# Substitutions in a minibinder against ubiquitin-conjugating enzyme E2 H

The binder covers the N-terminal helix of ubiquitin-conjugating enzyme E2 H from Tenebrionidae, along with the neighboring strand and loops. This surface is a hydrophobic patch edged by charged side chains, and the 80-residue binder meets it mainly with helices 1 and 4.

Target sequence: MNHRIKIDVMRLIESKFDVTTCDNYRNLIVKFNGPRGTPYEGGVWRVRVLLPENYPFKSPSVGFDTQIFHPNVDQTSGTICLDVLNQKWTALYDLVIIFETFLPQLLKNPNPEDPLNHCAAMVLTRTPERYNYLVVKHVQEFATPERMRVWEEGGQAEEQKEDGVSDLSDDEEDN

Starting binder: SREAAEEEEAFAVMERIFRRAGQENPGQRAALERQRRRMRAILFSDRAGREAAKRQFLRDLRGLKISRQNRLAIRIFLDD

Computed backbone of the complex, before any changes:
Amino acid sequence: MNHRIKIDVMRLIESKFDVTTCDNYRNLIVKFNGPRGTPYEGGVWRVRVLLPENYPFKSPSVGFDTQIFHPNVDQTSGTICLDVLNQKWTALYDLVIIFETFLPQLLKNPNPEDPLNHCAAMVLTRTPERYNYLVVKHVQEFATPERMRVWEEGGQAEEQKEDGVSDLSDDEEDN
Amino acid sequence: SREAAEEEEAFAVMERIFRRAGQENPGQRAALERQRRRMRAILFSDRAGREAAKRQFLRDLRGLKISRQNRLAIRIFLDD
């Protein structure tokens, strides 16, 4: 395993982020809470992080698996605008900065000038109060804590089975 | 040397996780301390028996009240 991936995922867990790994530790789902003081507050999203083979020398790919209404997030794929992440990424960063700094700032300061969701960008620019209203309604529809709990029950049960891999196929040798 | 520094950092993170787990459930603090020391012994053992010892260690952790997230961190730490 890439040692940097090992350390950075362990640090993410130490920082009390809820991490689910999918096949190979390079594909992560991290539970992300909407920042206070934004219309996203109270929402909870599954954020997928894809770590390239040459991590940390290339930035991770970050996207929203839970639907989100935001000018810089592609509504179909959930992909975020890579310019912000790529321009600021250095091999000295870890995954924690994505969730403590990058994503909160993206949601607090959307950039309508370079949109991946043109509808969201237009509403933000022309009618900011309507933007806030649409975000709140979107959160209530797609990003509730209850929807997260449903996903966690299904996904965490499957992950618990994977944790058991070290398990029942042990040697039958007696003492 | 960079590889040695990374290994030391990973070990430090794991030691903090074990301490936190013991603080959260004082009734298993002694058991967690034994497993922490055992983890050190496994990592410095001969290569021939290390993987079997890692597997047994992970099985033995299932008998303790350790969060899903902390078990994931321990598994990642031991995984080559």
């Amino acid at each position: 395993m890439n040692h940097r991936i090992k350390i950075d995922v362990m640090r993410l867990i130490e920082s009390k982020f809820d991490v689910t790994t999918c096949d190979n530790y390079r594909n992560l789902i991290v539970k992300f809470n909407g920042p206070r003081g934004t219309p996203y507050e109270g929402g909870v999203w599954r954020v997928r992080v894809l770590l390239p083979e040459n991590y940390p020398f290339k930035s991770p790919s970050v996207g929203f698996d839970t639907q989100i209404f935001h000018p810089n997030v592609d509504q179909t794929s959930g992909t975020i605008c890579l310019d912000v992440l790529n321009q600021k990424w250095t091999a000295l960063y870890d995954l924690v900065i994505i969730f403590e700094t990058f994503l909160p700032q993206l949601l607090k300061n959307p950039n309508p000038e370079d949109p991946l969701n043109h509808c969201a960008a237009m509403v933000l620019t022309r009618t900011p109060e309507r933007y806030n209203y649409l975000v709140v309604k979107h959160v209530q529809e797609f990003a509730t804590p209850e929807r997260m709990r449903v996903w966690e029950e299904g996904g965490q049960a499957e992950e618990q089975k994977e944790d058991g891999v070290s398990d029942l196929s042990d040697d039958e040798e007696d003492n | 040397s960079r590889e040695a520094a990374e290994e030391e950092e990973a070990f430090a993170v794991m030691e903090r996780i074990f301490r936190r787990a013991g603080q959260e459930n004082p009734g298993q603090r002694a058991a967690l301390e034994r497993q922490r020391r055992r983890m050190r012994a496994i990592l410095f053992s001969d290569r021939a028996g290390r993987e079997a010892a890692k597997r047994q260690f992970l099985r033995d952790l299932r008998g303790l009240k350790i969060s899903r997230q902390n078990r994931l961190a321990i598994r990642i730490f031991l995984d080559d």

All structures and outcomes here are computed, not measured in an assay. Each mutant is compared with the template, the best design up to that point. Substitutions are always in the binder.

## 1. F77G

Phe77, at the end of helix 4, lies against target Met10 and hydrogen-bonds through its backbone to target Lys6. Predicted affinity is higher with glycine, and the mutant becomes the template. The backbone bond survives and the binder shifts, bringing helix 1 against target His3 and further onto Ile7, while binder Met14 and Arg20 lose their contacts. Removing the ring may allow a better overall fit.

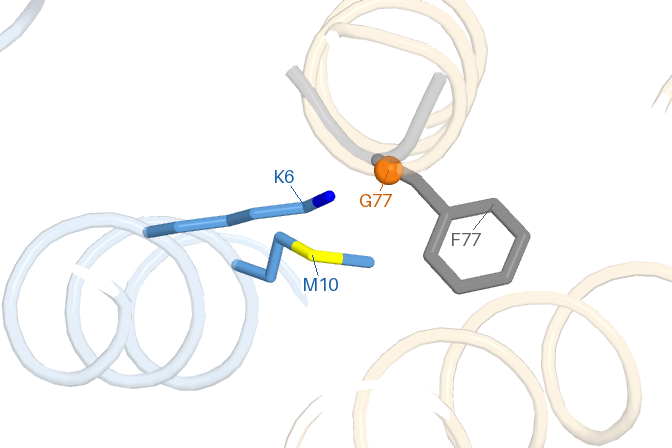
F77G beside target Lys6 and Met10, with the old side chain gray, the new one orange and target residues blue. In every panel, a dashed line is a polar contact in that particular model; the text counts only contacts that most of the models share.

## 2. A10W + Q69Y

Ala10 in helix 1 touches target Met10. Gln69 in helix 4 hydrogen-bonds to target Asp18 and the backbone of Val19. The modelled interface deteriorates sharply, and the template stays. The binder cannot be placed reliably, so its new contacts are unknown. Either large ring could crowd the interface.

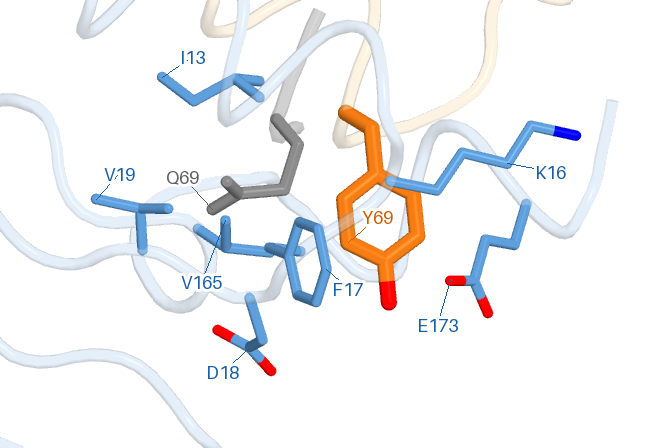
Q69Y with target Ile13, Lys16, Phe17, Asp18 and Val19.

## 3. R62N

Arg62 in helix 3 only grazes target Ser166, Asp167 and Leu168. Asparagine is predicted to be tolerated, without a gain, and is not kept. It has no lasting target contact and the binder shifts, suggesting that the arginine's hold on the target's acidic tail matters little.

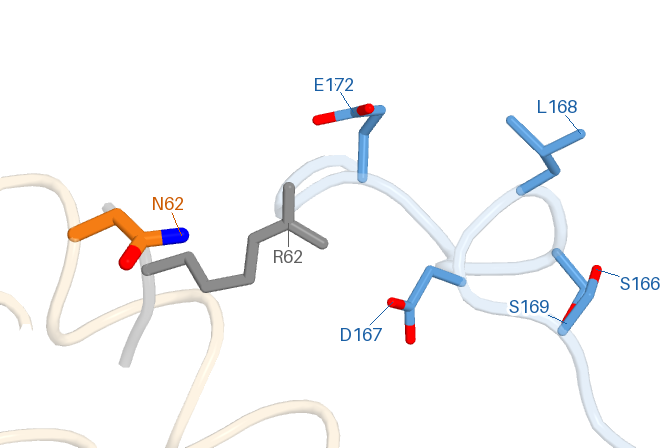
R62N near target Ser166, Asp167 and Leu168.

## 4. L72V

Leu72 in helix 4 rests on target Ile13. Predicted affinity is much lower with valine, so leucine stays. The shorter side chain hardly reaches target Ile13 and only brushes Glu162. Hydrophobic character alone seems insufficient here: the residue also needs the length to meet the patch.

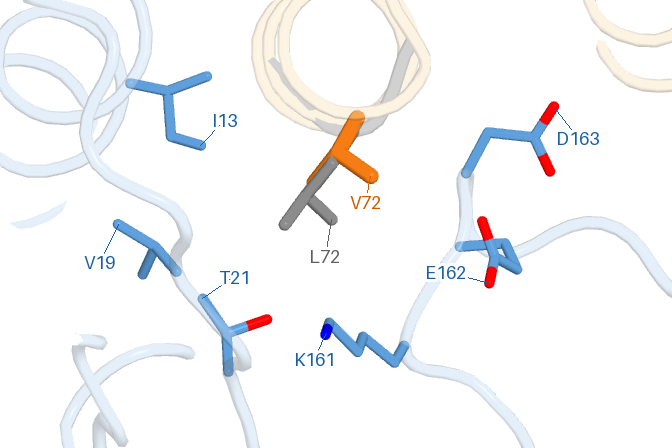
L72V with target Ile13, Val19, Thr21 and Glu162.

## 5. R16Y + A73Q

Arg16 in helix 1 forms a salt bridge with target Glu14, and Ala73 in helix 4 sits against target Ile13. The pair is computed to be highly unfavorable and is dropped. No dependable binding arrangement emerges. Tyrosine cannot form the salt bridge, and glutamine may be too long and polar for alanine's place, but their effects cannot be separated.

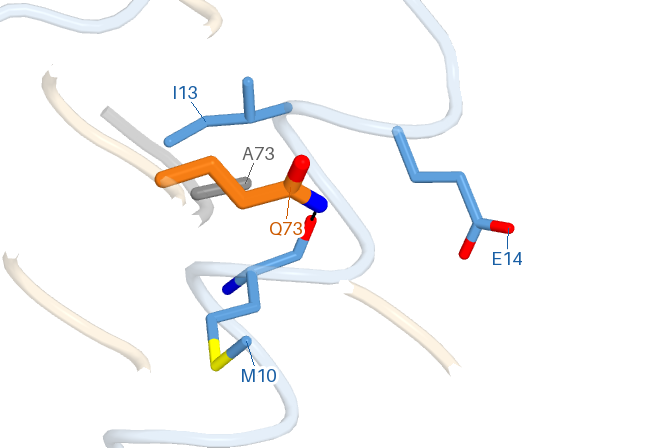
A73Q with target Met10, Ile13 and Glu14.

## 6. V13E + G77I

Val13 in helix 1 contacts target Met10 and Glu14, while Gly77 makes the backbone bond to target Lys6. The modelled interaction gets far weaker, and neither substitution is retained. Glu13 puts a negative charge beside target Glu14. Ile77 touches target Met10 but loses the Lys6 bond, and the displaced binder gives up helix 1 contacts with target Ile7 and Met10. Charge repulsion and renewed bulk at position 77 may both contribute.

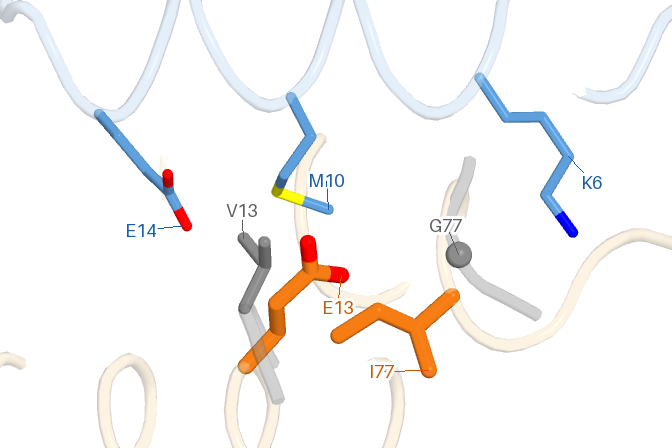
V13E + G77I with target Lys6, Met10 and Glu14.

## 7. R59M + R68K

Arg59 in helix 3 has no persistent target contact, and Arg68 in helix 4 just brushes target Gln156 and Asp170. Predicted affinity is essentially unchanged, as is the template. Met59 also stays clear of the target and Lys68 only skims its Gln156, so both positions appear peripheral.

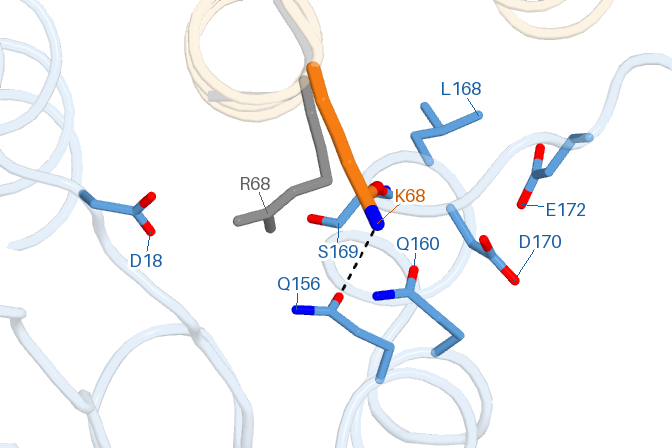
R68K near target Asp18, Gln156 and Asp170.

## 8. R16D

Arg16 is the salt-bridge partner of target Glu14. Aspartate is predicted to be severely damaging, and arginine remains. The binder shifts, and Asp16 lies close to the target's Glu14 carboxylate. Turning attraction into repulsion is the likely cause, and a new hydrogen bond from binder Glu9 to target His3 does not compensate.

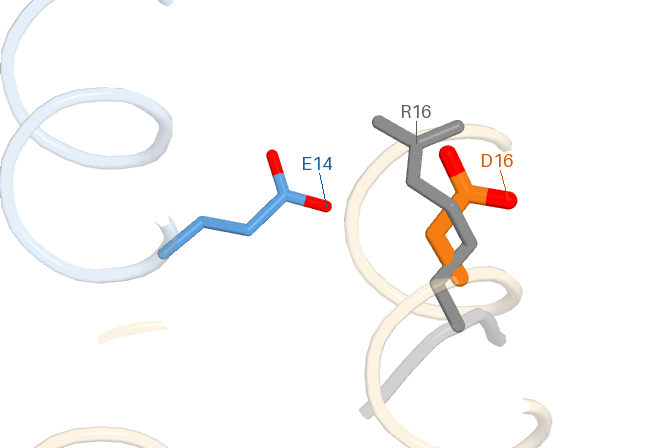
R16D beside target Glu14.

## 9. E6Q + D79A

Glu6 in helix 1 touches target His3 and Ile7. Asp79, in the terminal loop, hydrogen-bonds to target Tyr25 and, through its backbone, to Lys6. The modelled interface improves, and both substitutions enter the template. Gln6 keeps only the His3 contact, and Ala79 only the backbone bond. These losses do not explain the gain, though removing negative charges may help against a target that is acidic overall.

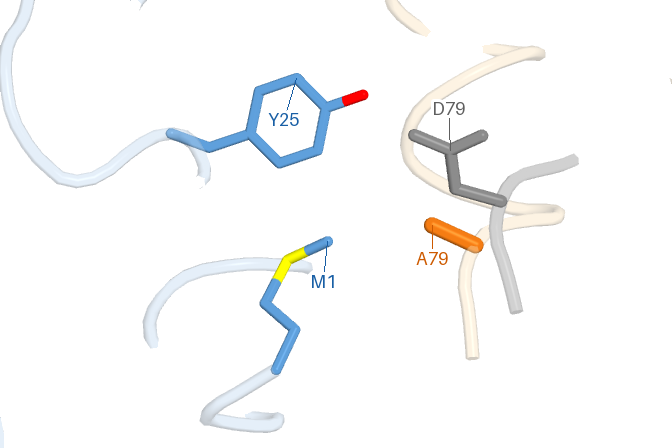
D79A with target Met1 and Tyr25.

## 10. I76V

Ile76 in helix 4 nestles among target Met1, Lys6, Met10 and Tyr25. Valine is computed to be neutral and is not adopted. It trades target Met1 for Val9 and keeps the other partners, while binder Leu72 gains contact with target Val19 and binder Ala10 leaves target Met10. This site seems able to accommodate either branched hydrophobic residue.

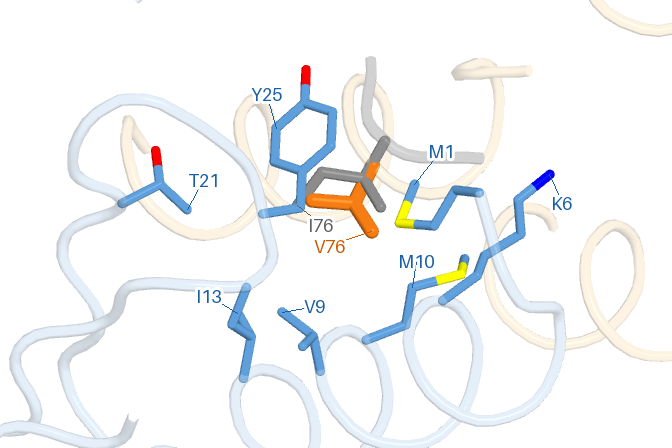
I76V among target Met1, Lys6, Val9, Met10 and Tyr25.

## 11. Q6S

Gln6 lies against target His3. With serine the modelled interaction is about as strong as before, and the template keeps glutamine. Ser6 still touches that histidine, so a long side chain appears unnecessary at this edge.

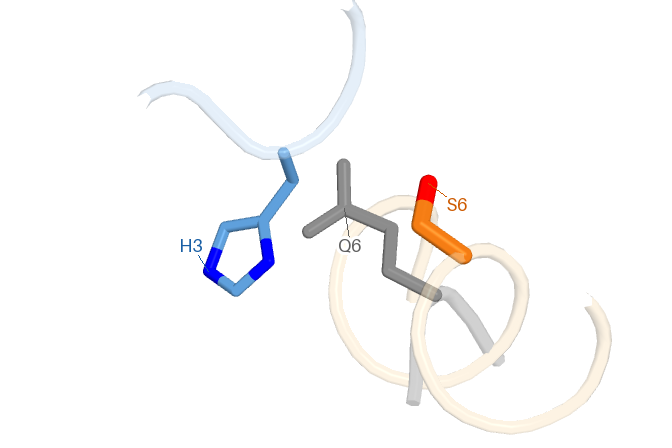
Q6S beside target His3.

## 12. E7N + A10T

In helix 1, Glu7 makes no stable target contact and Ala10 touches target Met10. The combination is predicted to be advantageous and is carried forward. Asn7 remains off the target, while Thr10 reaches both target Lys6 and Met10. The binder shifts, setting its Ile17 on target Glu14 and letting its Arg20 hydrogen-bond to the backbone of target Ile13. Threonine's modest extra bulk may improve the fit, although losing the charge at position 7 could also help.

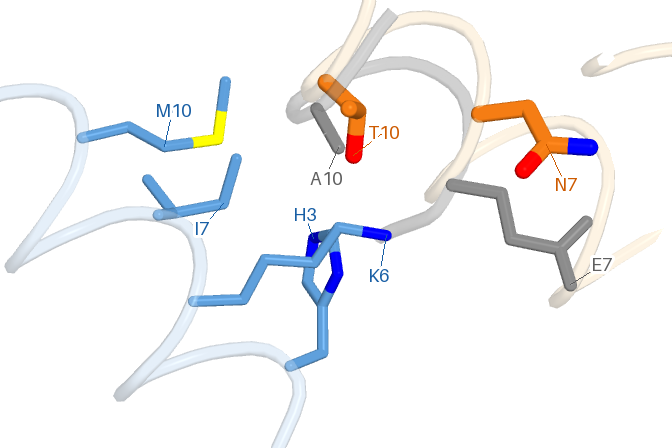
E7N + A10T with target His3, Lys6, Ile7 and Met10.

## 13. E9Y + Q69Y

Glu9 in helix 1 hydrogen-bonds to target His3, touches Ile7 and forms a salt bridge with Arg11. Gln69 contacts target Asp18 and bonds to the backbone of Val19. Predicted affinity is far lower, and the mutant is set aside. Tyr9 keeps only the Ile7 contact. Tyr69 hydrogen-bonds to target Asp18 but loses Val19, and the binder moves. The lost polar anchors are a plausible cause. Both mutants containing Q69Y fare poorly, but neither tests it alone.

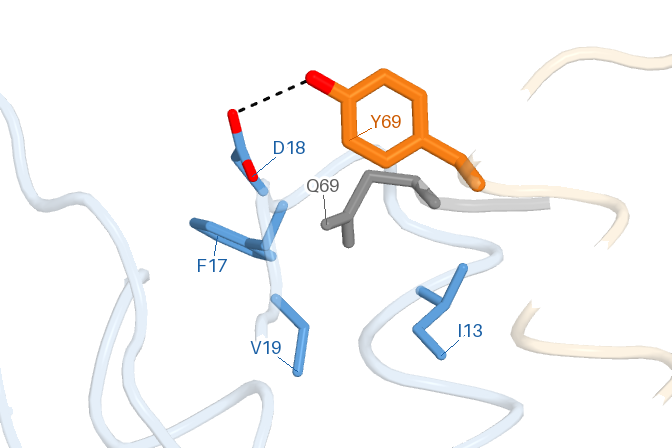
Q69Y with target Ile13, Phe17, Asp18 and Val19.

## 14. V13I + I17L

Along helix 1, Val13 touches target Met10 and Ile17 touches target Glu14. The modelled interaction gets stronger, making this mutant the template. Binder Ile13 now spans target Ile7, Met10 and Arg11, and Leu17 keeps the Glu14 contact, although binder Thr10 leaves target Lys6. Wider hydrophobic coverage from position 13 is a likely reason, but the substitutions are only tested together.

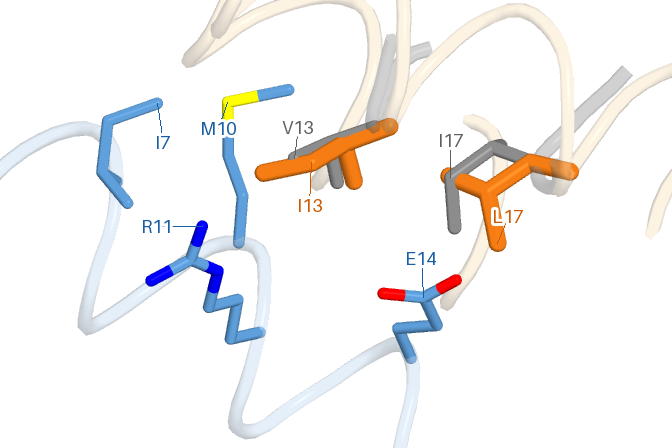
V13I + I17L with target Ile7, Met10, Arg11 and Glu14.

## 15. R20Y

Arg20 in helix 1 hydrogen-bonds to the backbone of target Glu14. The modelled interface holds steady with tyrosine, and the template is unchanged. Tyr20 lies against the same glutamate and also hydrogen-bonds to it, suggesting that a positive charge is not essential here.

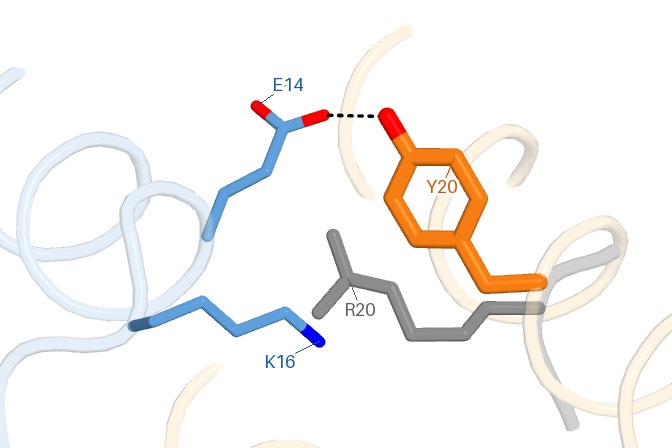
R20Y near target Glu14 and Lys16.

## 16. R71W + A79Y

Arg71 in helix 4 has no consistent target contact, and Ala79 bonds through its backbone to target Lys6. The pair is computed to be unfavorable and is not kept. Trp71 stays off the target, while Tyr79 retains the backbone bond and adds contact with target Met1 and Tyr25. The contacts offer no explanation for the decline, and either substitution could be responsible.

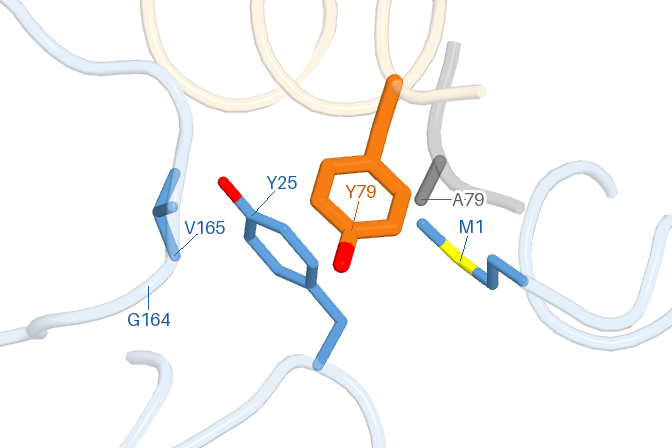
A79Y with target Met1, Tyr25, Gly164 and Val165.

## The final design

The best design is mutant 14, which carries E6Q + E7N + A10T + V13I + I17L + F77G + D79A. Its interface is modelled with confidence, and its predicted affinity is much higher than that of the starting binder.

Final binder: SREAAQNEETFAIMERLFRRAGQENPGQRAALERQRRRMRAILFSDRAGREAAKRQFLRDLRGLKISRQNRLAIRIGLAD

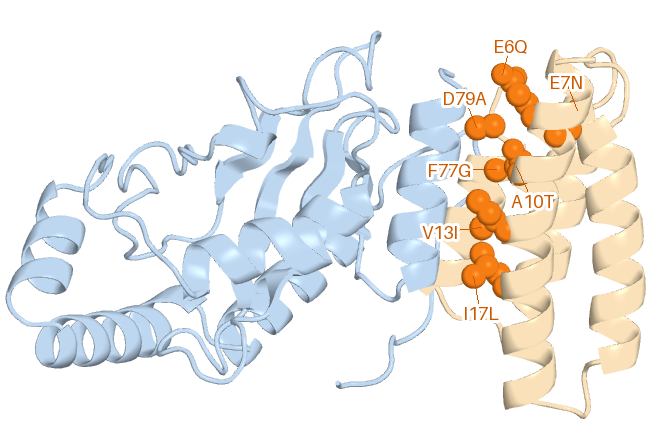
The final complex, with the target pale blue, the binder pale orange and side chains that differ from the start shown as orange spheres.

## What this target wants

The predictions favor closely fitted aliphatic side chains over the target's Ile7, Met10 and Ile13. Binder helix 1 supplies Thr10, Ile13, Met14 and, beside target Glu14, Leu17. Helix 4 supplies Leu72, whose length appears important, a small Ala73, and isoleucine or valine at 76. Glycine is preferred to phenylalanine at 77, where the binder's backbone bonds to target Lys6.

Around this core, the favored designs keep binder Arg16 paired with target Glu14, binder Glu9 with target Arg11 and His3, and binder Gln69 with the backbone of target Val19. Binder positions 6, 20, 59, 62 and 68 accept the alternatives tried alone or, for 59 and 68, together, and Glu6 gives way to a neutral residue.

The predictions argue most clearly against shortening Leu72 and against placing an acidic residue near target Glu14. Larger side chains at binder positions 9, 10, 69, 71, 73, 77 and 79, mostly aromatic, also warrant caution, although that evidence comes largely from paired substitutions.